Scientist: The target is a bacterial (2E)-enoyl-[ACP] glycyltransferase, or possibly one domain of it: MRAPEPTASKLIITDPALLQQVLIPYKPHCRYLLRAHLEHEGASTPEGRSRGNGAAAQGEFSIPESCYIDDTGHFNAVEFNICYNQLAYFLLASCAHHRLEPLAAWSIEEYRRRQLSDFLIVQFSSSFRKQMKAAHFTGRVELRKVMGRGKSLFIKTYCRFEDGHGGLSEGEPLIAITAQAEAPSHPLGA

The starting design is a 92-residue minibinder: SAAKRRAFRRALRQLQRLLRRIARARGADDGDEPPEINVHVVVPELDPPLDDAQQRRIARLIRRLQRLVRAQGRPMNLNIHLHYSPNADAAD

Predicted starting complex, target first:
Amino acid sequence: MRAPEPTASKLIITDPALLQQVLIPYKPHCRYLLRAHLEHEGASTPEGRSRGNGAAAQGEFSIPESCYIDDTGHFNAVEFNICYNQLAYFLLASCAHHRLEPLAAWSIEEYRRRQLSDFLIVQFSSSFRKQMKAAHFTGRVELRKVMGRGKSLFIKTYCRFEDGHGGLSEGEPLIAITAQAEAPSHPLGA
Amino acid sequence: SAAKRRAFRRALRQLQRLLRRIARARGADDGDEPPEINVHVVVPELDPPLDDAQQRRIARLIRRLQRLVRAQGRPMNLNIHLHYSPNADAAD
């Protein structure tokens, strides 16, 4: 029997309240992600696959002025990192909240508890192929490879930002989700 | 609340109807082009939100849909759009 032809199935989730919850930890003047949705191929890859199940987030961004330097009008490496952080964490929160791999066993409450302590961007790369205008642009983050054993998970991602006029920035950051810290051991006697 | 339960049941019924439609199509080999199916489901974004069991039921139905699409043995494009909305009863 020859290999079956690929079938395309895609889940698209638009969840504005979840986006607002994901953005709460960011200072208001640095919340550049305006709208986002999750794309996910679900069970298109069988359980145990390490390729991230086609999980991606697509977003719209605006940086009306820089949060840290006089405005040049162009998207820079600091802004790349901020925007990647917001969209990537939206992507992972969406997977947890909606019970999709790689975080299908998580709840949004578990995600929130661990987001600040256990999720680390441990490798970052960016390339600015053509200058981008920062006033309005789109971005995409994809999970490319999910690697993990036991207590830690490593997720290779790809990201791309475009202004629709030929401006392009991209990178392949690596996210680590570390083992949860030991539960508090403060037993109080009755 | 009753409104939350009604909106959730509507979302489940839409997904179940889609399952039946795809299952009926599996025996028909009369299309020249791969079918493209776009389904829009509005899920209530209520306060409090749907609990874990309700979320898992939706996820389970979507997984079954995707498995059924794969079992067709032909190219098929299924796009399921879940719109989480505070105004689920408005059906916009």
């Amino acid at each position: 029997m020859r290999a079956p032809e690929p079938t395309a199935s895609k889940l698209i989730i638009t969840d504005p309240a979840l986006l607002q919850q994901v953005l709460i930890p960011y200072k208001p003047h640095c919340r550049y992600l305006l709208r986002a949705h999750l794309e996910h191929e679900g069970a298109s890859t069988p359980e145990g696959r390490s390729r991230g199940n086609g999980a991606a987030a697509q977003g719209e961004f605006s940086i009306p002025e820089s949060c840290y330097i006089d405005d040049t009008g162009h998207f820079n490496a600091v802004e790349f990192n901020i925007c990647y952080n917001q969209l990537a964490y939206f992507l992972l929160a969406s997977c947890a909240h909606h019970r999709l791999e790689p975080l299908a066993a998580w709840s949004i409450e578990e995600y929130r508890r661990r987001q600040l302590s256990d999720f680390l961007i441990v490798q970052f790369s960016s390339s600015f192929r053509k200058q981008m205008k920062a006033a309005h642009f789109t971005g995409r983050v994809e999970l490319r490879k999910v690697m993990g054993r036991g207590k830690s998970l490593f997720i290779k991602t790809y990201c791309r930002f475009e202004d629709g006029h030929g401006g392009l920035s991209e990178g392949e950051p690596l996210i680590a989700i570390t083992a949860q810290a030991e539960a508090p051991s403060h037993p109080l006697g009755a | 609340s009753a409104a939350k339960r009604r909106a959730f049941r509507r979302a489940l019924r839409q997904l179940q109807r889609l399952l039946r439609r795809i299952a009926r199509a599996r025996g028909a080999d009369d299309g020249d082009e791969p079918p493209e199916i776009n389904v829009h489901v509005v899920v209530p974004e209520l306060d409090p939100p749907l609990d874990d069991a309700q979320q898992r039921r939706i996820a389970r139905l979507i997984r079954r849909l995707q498995r059924l699409v794969r079992a067709q043995g032909r190219p098929m494009n299924l796009n399921i759009h879940l719109h989480y909305s505070p105004n689920a009863d408005a059906a916009d």

Where do they meet?

Colleague: The binder's second strand pairs with target strand A8 to T14 through backbone hydrogen bonds from M76, L78, I80, L82 and Y84. On the binder's second helix, I62 rests against target L11 and D52 forms a salt bridge with target R99. All structures and effects on binding here are computed, not measured.

Scientist: Each round compares one binder substitution with the template, the best design so far. Would M to L at position 76 make it bind any differently?

Colleague: No, predicted binding is essentially unchanged. Both residues make the same backbone hydrogen bond with target A8, which apparently does not require methionine.

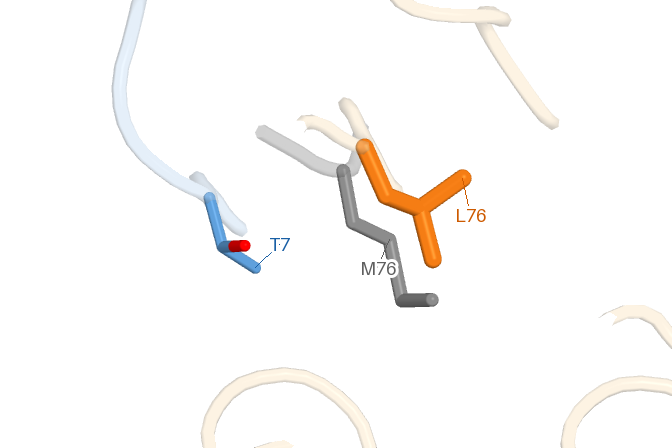
M to L at position 76 near target T7, with the old side chain gray, the new one orange and target residues blue. Throughout, dashed lines are the polar contacts of just the one model drawn; only those that persist from model to model count as bonds in the text.

Scientist: I'm tempted to drop L to Q at position 78. Would I miss a better binder?

Colleague: No, predicted binding falls sharply. Leucine touches target S9 and makes backbone bonds with A8 and K10; with glutamine, no reliable pose emerges. The pairing may need nonpolar support here.

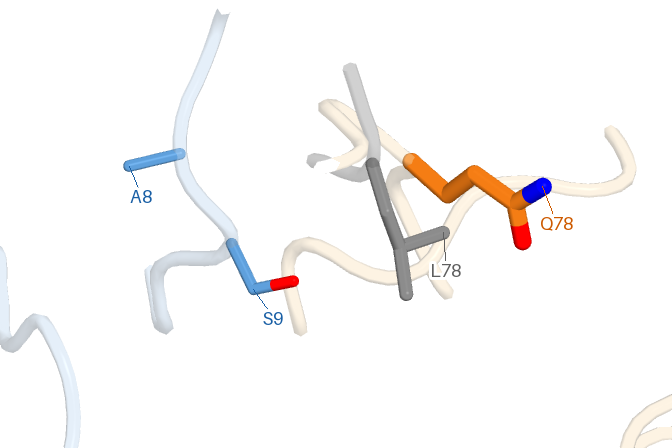
L to Q at position 78, with target A8 and S9.

Scientist: Give me a call on L to I at position 82: keep, cut, or indifferent?

Colleague: Cut; modelled binding worsens. Leucine lies against target L11 and I13 while its backbone bonds to I12 and T14. The variant's placement is uncertain. Both residues are hydrophobic, so branching closer to the backbone may spoil the fit.

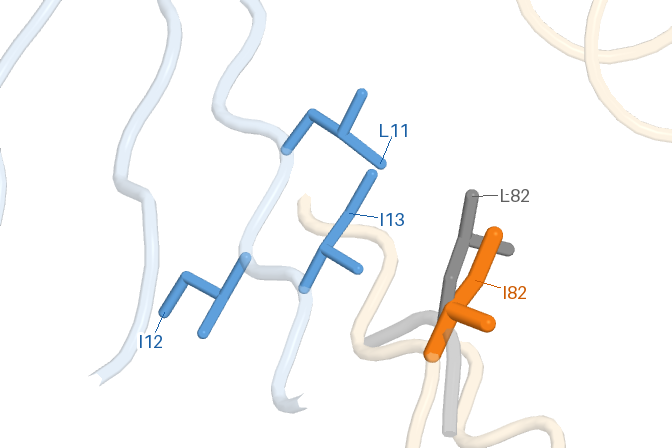
L to I at position 82, with target L11, I12 and I13.

Scientist: Evaluate R to H at position 63: better, worse, or equivalent?

Colleague: Equivalent, as predicted binding goes. Neither residue at this second-helix position makes lasting contact with the target.

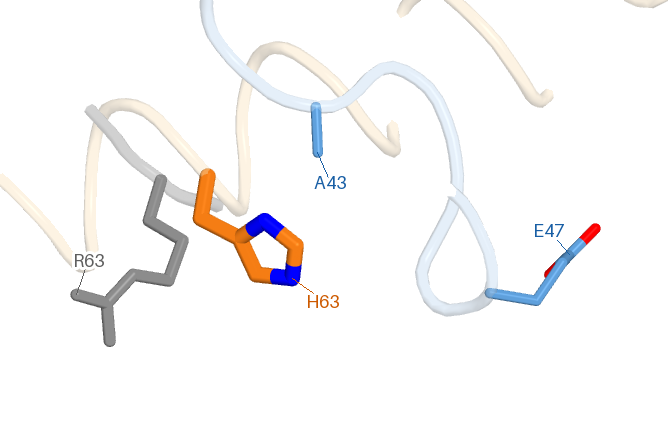
R to H at position 63, with target A43 and E47.

Scientist: Should N to S at position 79 be avoided?

Colleague: Not necessarily; it is computed to be neutral. Asparagine grazes target K10 and I12, and serine only K10, so this strand position seems to have little to lose.

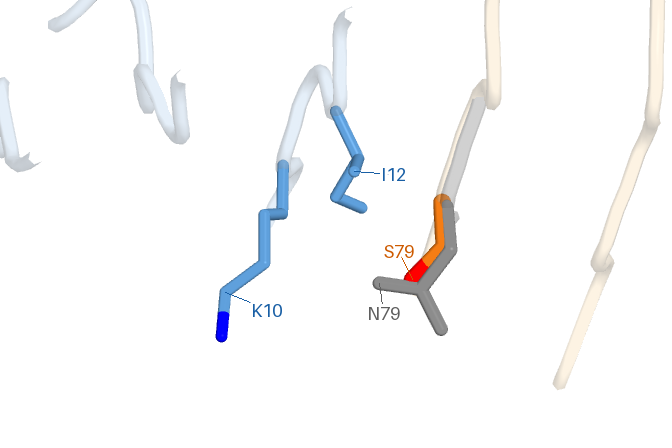
N to S at position 79, with target K10 and I12.

Scientist: Would N to W at position 77 change binding?

Colleague: Hardly at all, in the prediction. Tryptophan leans on target A8, which asparagine only brushes, but the extra contact along the strand brings no evident benefit.

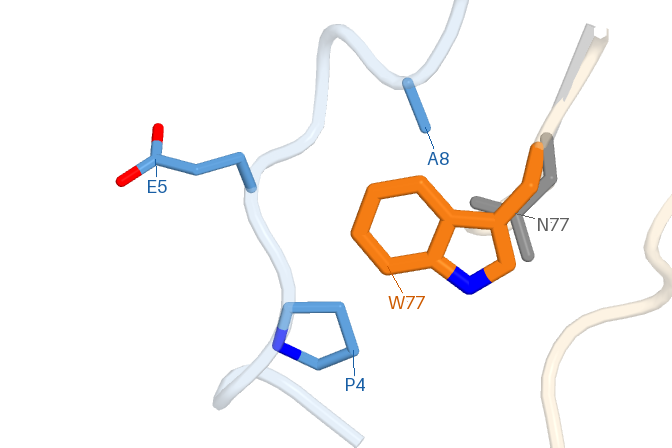
N to W at position 77, with target P4, E5 and A8.

Scientist: Would skipping L to D at position 78 mean missing a better binder?

Colleague: No, expected binding is far weaker. Leucine's pairing with target A8 and K10 gives way to an unresolved pose. As with glutamine, a polar group may be costly here, and aspartate also tends to disfavor strands.

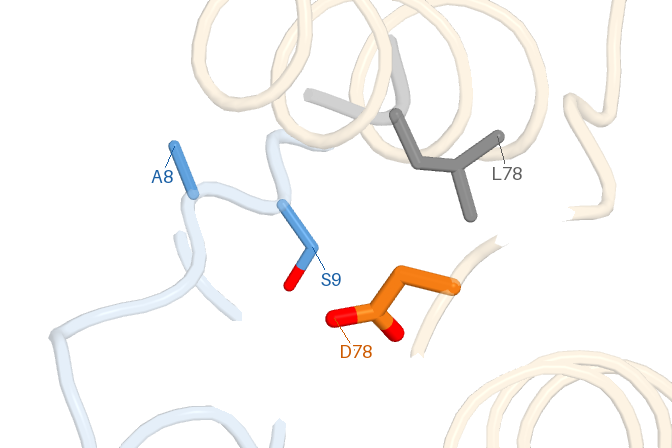
L to D at position 78, laid onto the earlier design's pose, with target A8 and S9.

Scientist: Your call on L to Q at position 82?

Colleague: Cut; predicted binding declines, and the binder cannot be placed confidently. An amide is probably a poor replacement for leucine against the hydrophobic target residues L11 and I13.

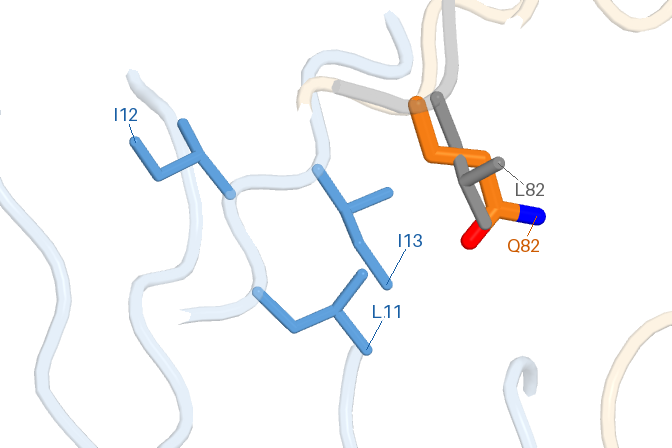
L to Q at position 82, with target L11, I12 and I13.

Scientist: How does I to Q at position 80 rate?

Colleague: A far worse binder, by prediction. Isoleucine covers target L11 and makes backbone bonds with K10 and I12. Glutamine yields no dependable pose, plausibly because the middle of the pairing loses its hydrophobic support.

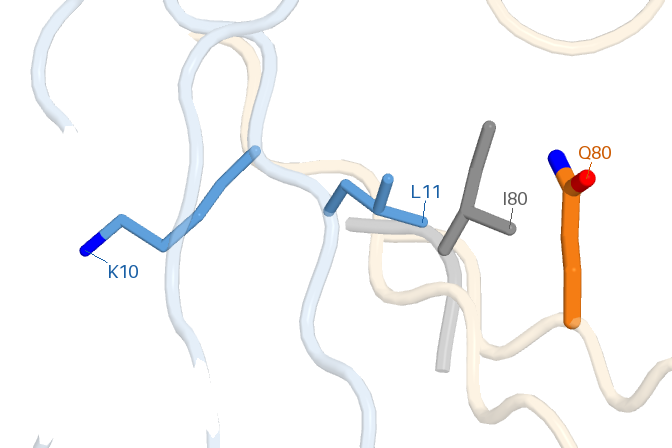
I to Q at position 80, laid onto the earlier design's pose, with target K10 and L11.

Scientist: Should Q to R at position 66 be avoided?

Colleague: No, it greatly boosts predicted binding and becomes the template. From the second helix, glutamine bonds to the backbone of target E41 and touches G42. Arginine instead lies against target H40, hydrogen bonding to both its backbone and side chain. Its longer reach and multiple donors may explain the gain.

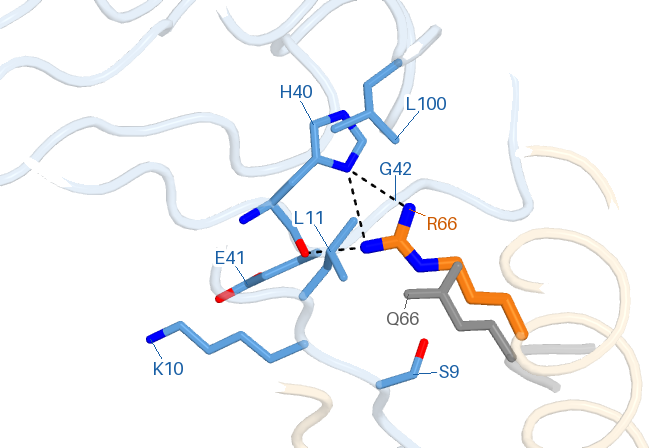
Q to R at position 66, with target residues including S9, H40, E41 and G42.

Scientist: With R66 carried forward, would L to F at position 82 change binding?

Colleague: Yes, it is modelled as much weaker. Packing against target L11 and I13 persists, as do the backbone bonds, so the contacts don't explain it. The ring may be too bulky for a comfortable fit.

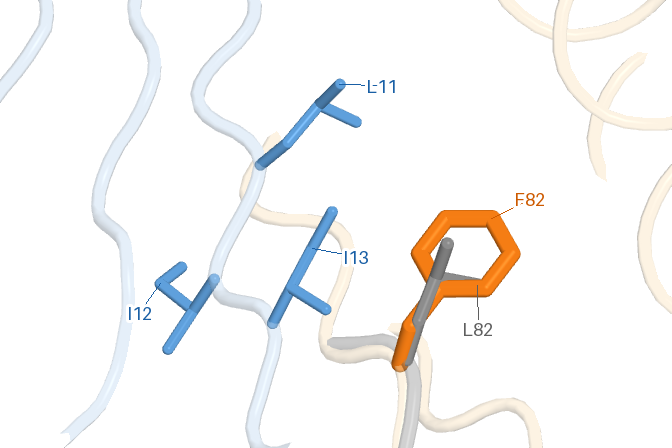
L to F at position 82, with target L11, I12 and I13.

Scientist: If I drop R to L at position 66, do I miss anything?

Colleague: No, predicted binding drops steeply. Leucine touches target S9, but its side chain cannot make arginine's hydrogen bonds with H40, a likely cause. Meanwhile binder V69 leaves target T7, and binder N79 settles against target I12.

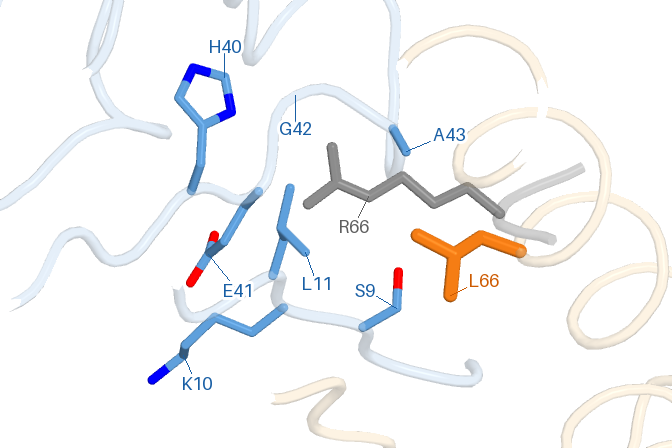
R to L at position 66, with target residues including S9 and H40.

Scientist: Keep, cut, or indifferent on I to F at position 62?

Colleague: Cut; computed binding is far worse. Both residues touch target L11, but along the same helix, binder R66 and R70 lose packing against target H40 and S44. Binder Q55 trades a hydrogen bond with target H97 for contact with R99, and binder N79 gains target I12. The larger ring may disturb how the helix sits.

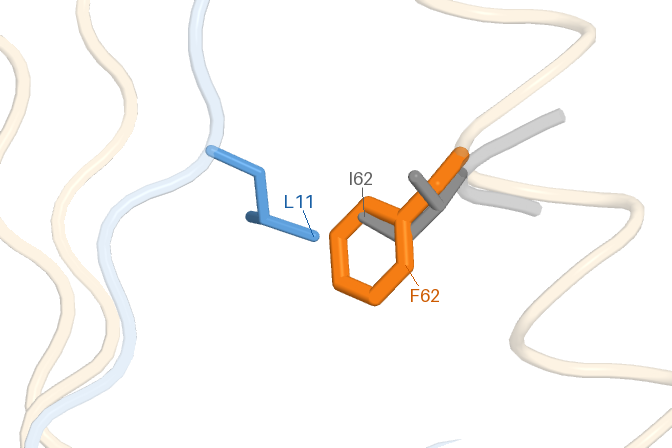
I to F at position 62, with target L11.

Scientist: Evaluate P to D at position 34.

Colleague: A much worse binder in the prediction, though neither loop residue steadily touches the target. Binder Q55 loses its bond to target H97, yet some like charges also move apart, so the contacts give no clear explanation. Proline's rigidity may help hold the binder's shape.

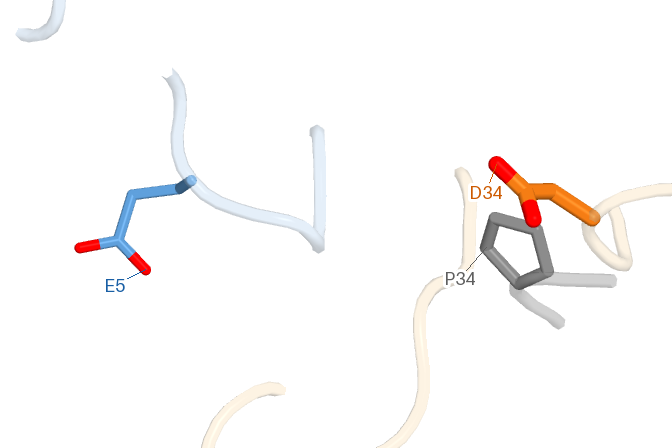
P to D at position 34, with target E5.

Scientist: Should I avoid H to T at position 81?

Colleague: Not necessarily; expected binding is level. This strand residue switches from target I12 to T14, and the pose shifts. Binder L50 gains target A17, L18 and Q21, perhaps offsetting the loss of binder Q55's bond to target H97 and binder R66's packing against target H40. The template stays.

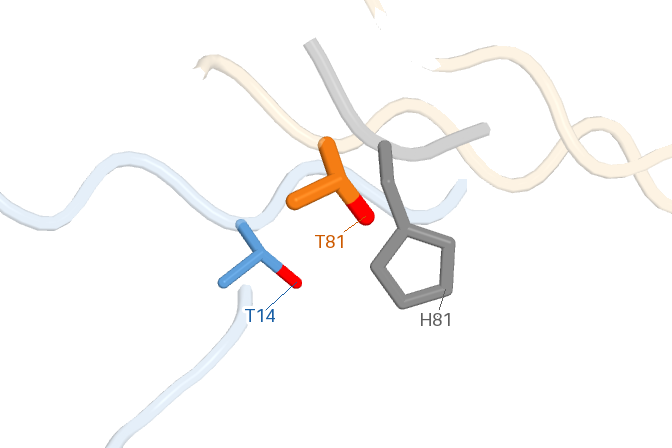
H to T at position 81, with target T14 and the old binder laid onto the new pose.

Scientist: Would H to P at position 83 bind any differently?

Colleague: Yes, far more weakly by prediction, with no trustworthy pose. Histidine only skims target T14, so the backbone is the likelier problem: proline lacks an amide hydrogen and may distort the strand between binder L82 and Y84.

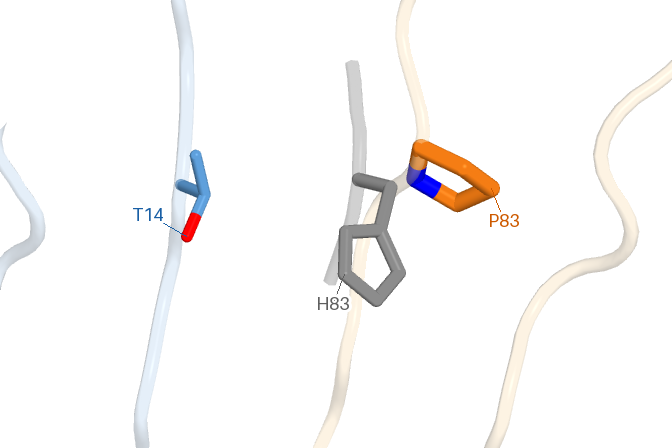
H to P at position 83, with target T14.

Scientist: Would leaving out N to G at position 77 cost me a better binder?

Colleague: No, modelled binding is about the same. Both residues just brush target A8. Together with the tryptophan round, this suggests that size matters little here.

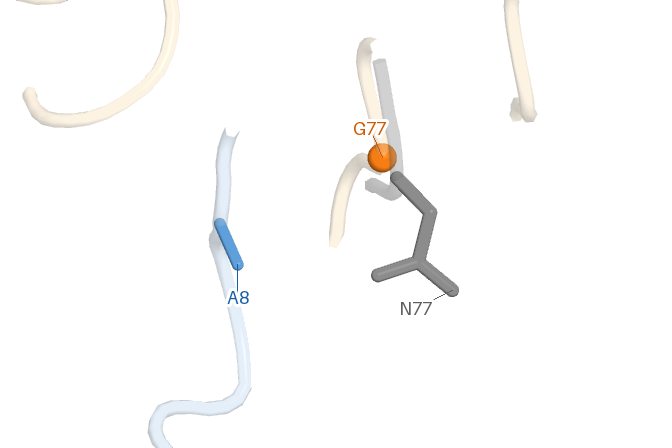
N to G at position 77, with target A8.

Scientist: And your call on K to L at position 4?

Colleague: Keep; predicted binding improves, making this the template. Neither residue, on the first helix, holds a target contact, so the effect seems indirect. Binder E45 and D52 no longer sit near the like-charged target D15 and E109, while binder A59 loses contact with target R99. Less repulsion or a steadier helix might contribute, but the contacts don't settle it.

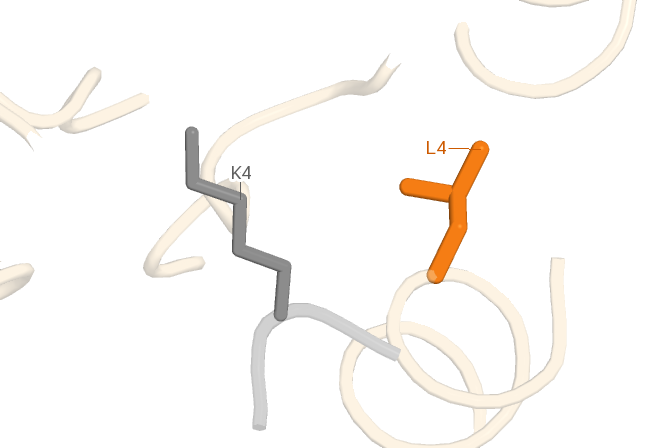
K to L at position 4, with the old binder laid onto the new pose and no target residue close enough to draw.

Scientist: Which design is best overall?

Colleague: The one with Q to R at position 66 and K to L at position 4, predicted to bind far better than the start, with a confidently modelled interface: SAALRRAFRRALRQLQRLLRRIARARGADDGDEPPEINVHVVVPELDPPLDDAQQRRIARLIRRLRRLVRAQGRPMNLNIHLHYSPNADAAD

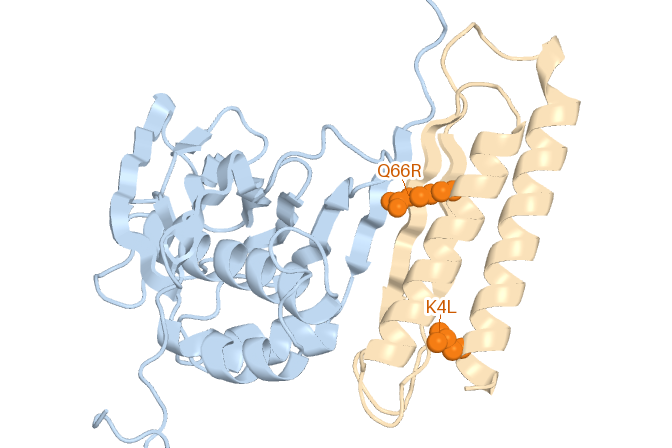
The final complex, with the target pale blue, the binder pale orange and the side chains that differ from the start as orange spheres.

Scientist: So what does this target want from a binder?

Colleague: The predictions favor a strand paired with target A8 to T14, carrying nonpolar L78, I80 and L82, with Y84 against target I13, D15 and H98. Shape seems to count too, since leucine at binder position 82 beats both isoleucine and phenylalanine.

On the binder's second helix, they favor isoleucine at 62 against target L11 and arginine at 66. In the final model that arginine bonds to target S9 instead of H40, so a long hydrogen-bond donor may matter more than one particular partner. Binder D52 keeps its salt bridge with target R99, though no round tests it. Away from the interface, leucine is favored over lysine at binder position 4.

Binder positions 63, 76, 77, 79 and 81 tolerate the substitutions tried. The predictions argue against polar side chains at 78, 80 and 82, phenylalanine at 62 or 82, leucine at 66, aspartate in place of P34, and proline within the pairing strand.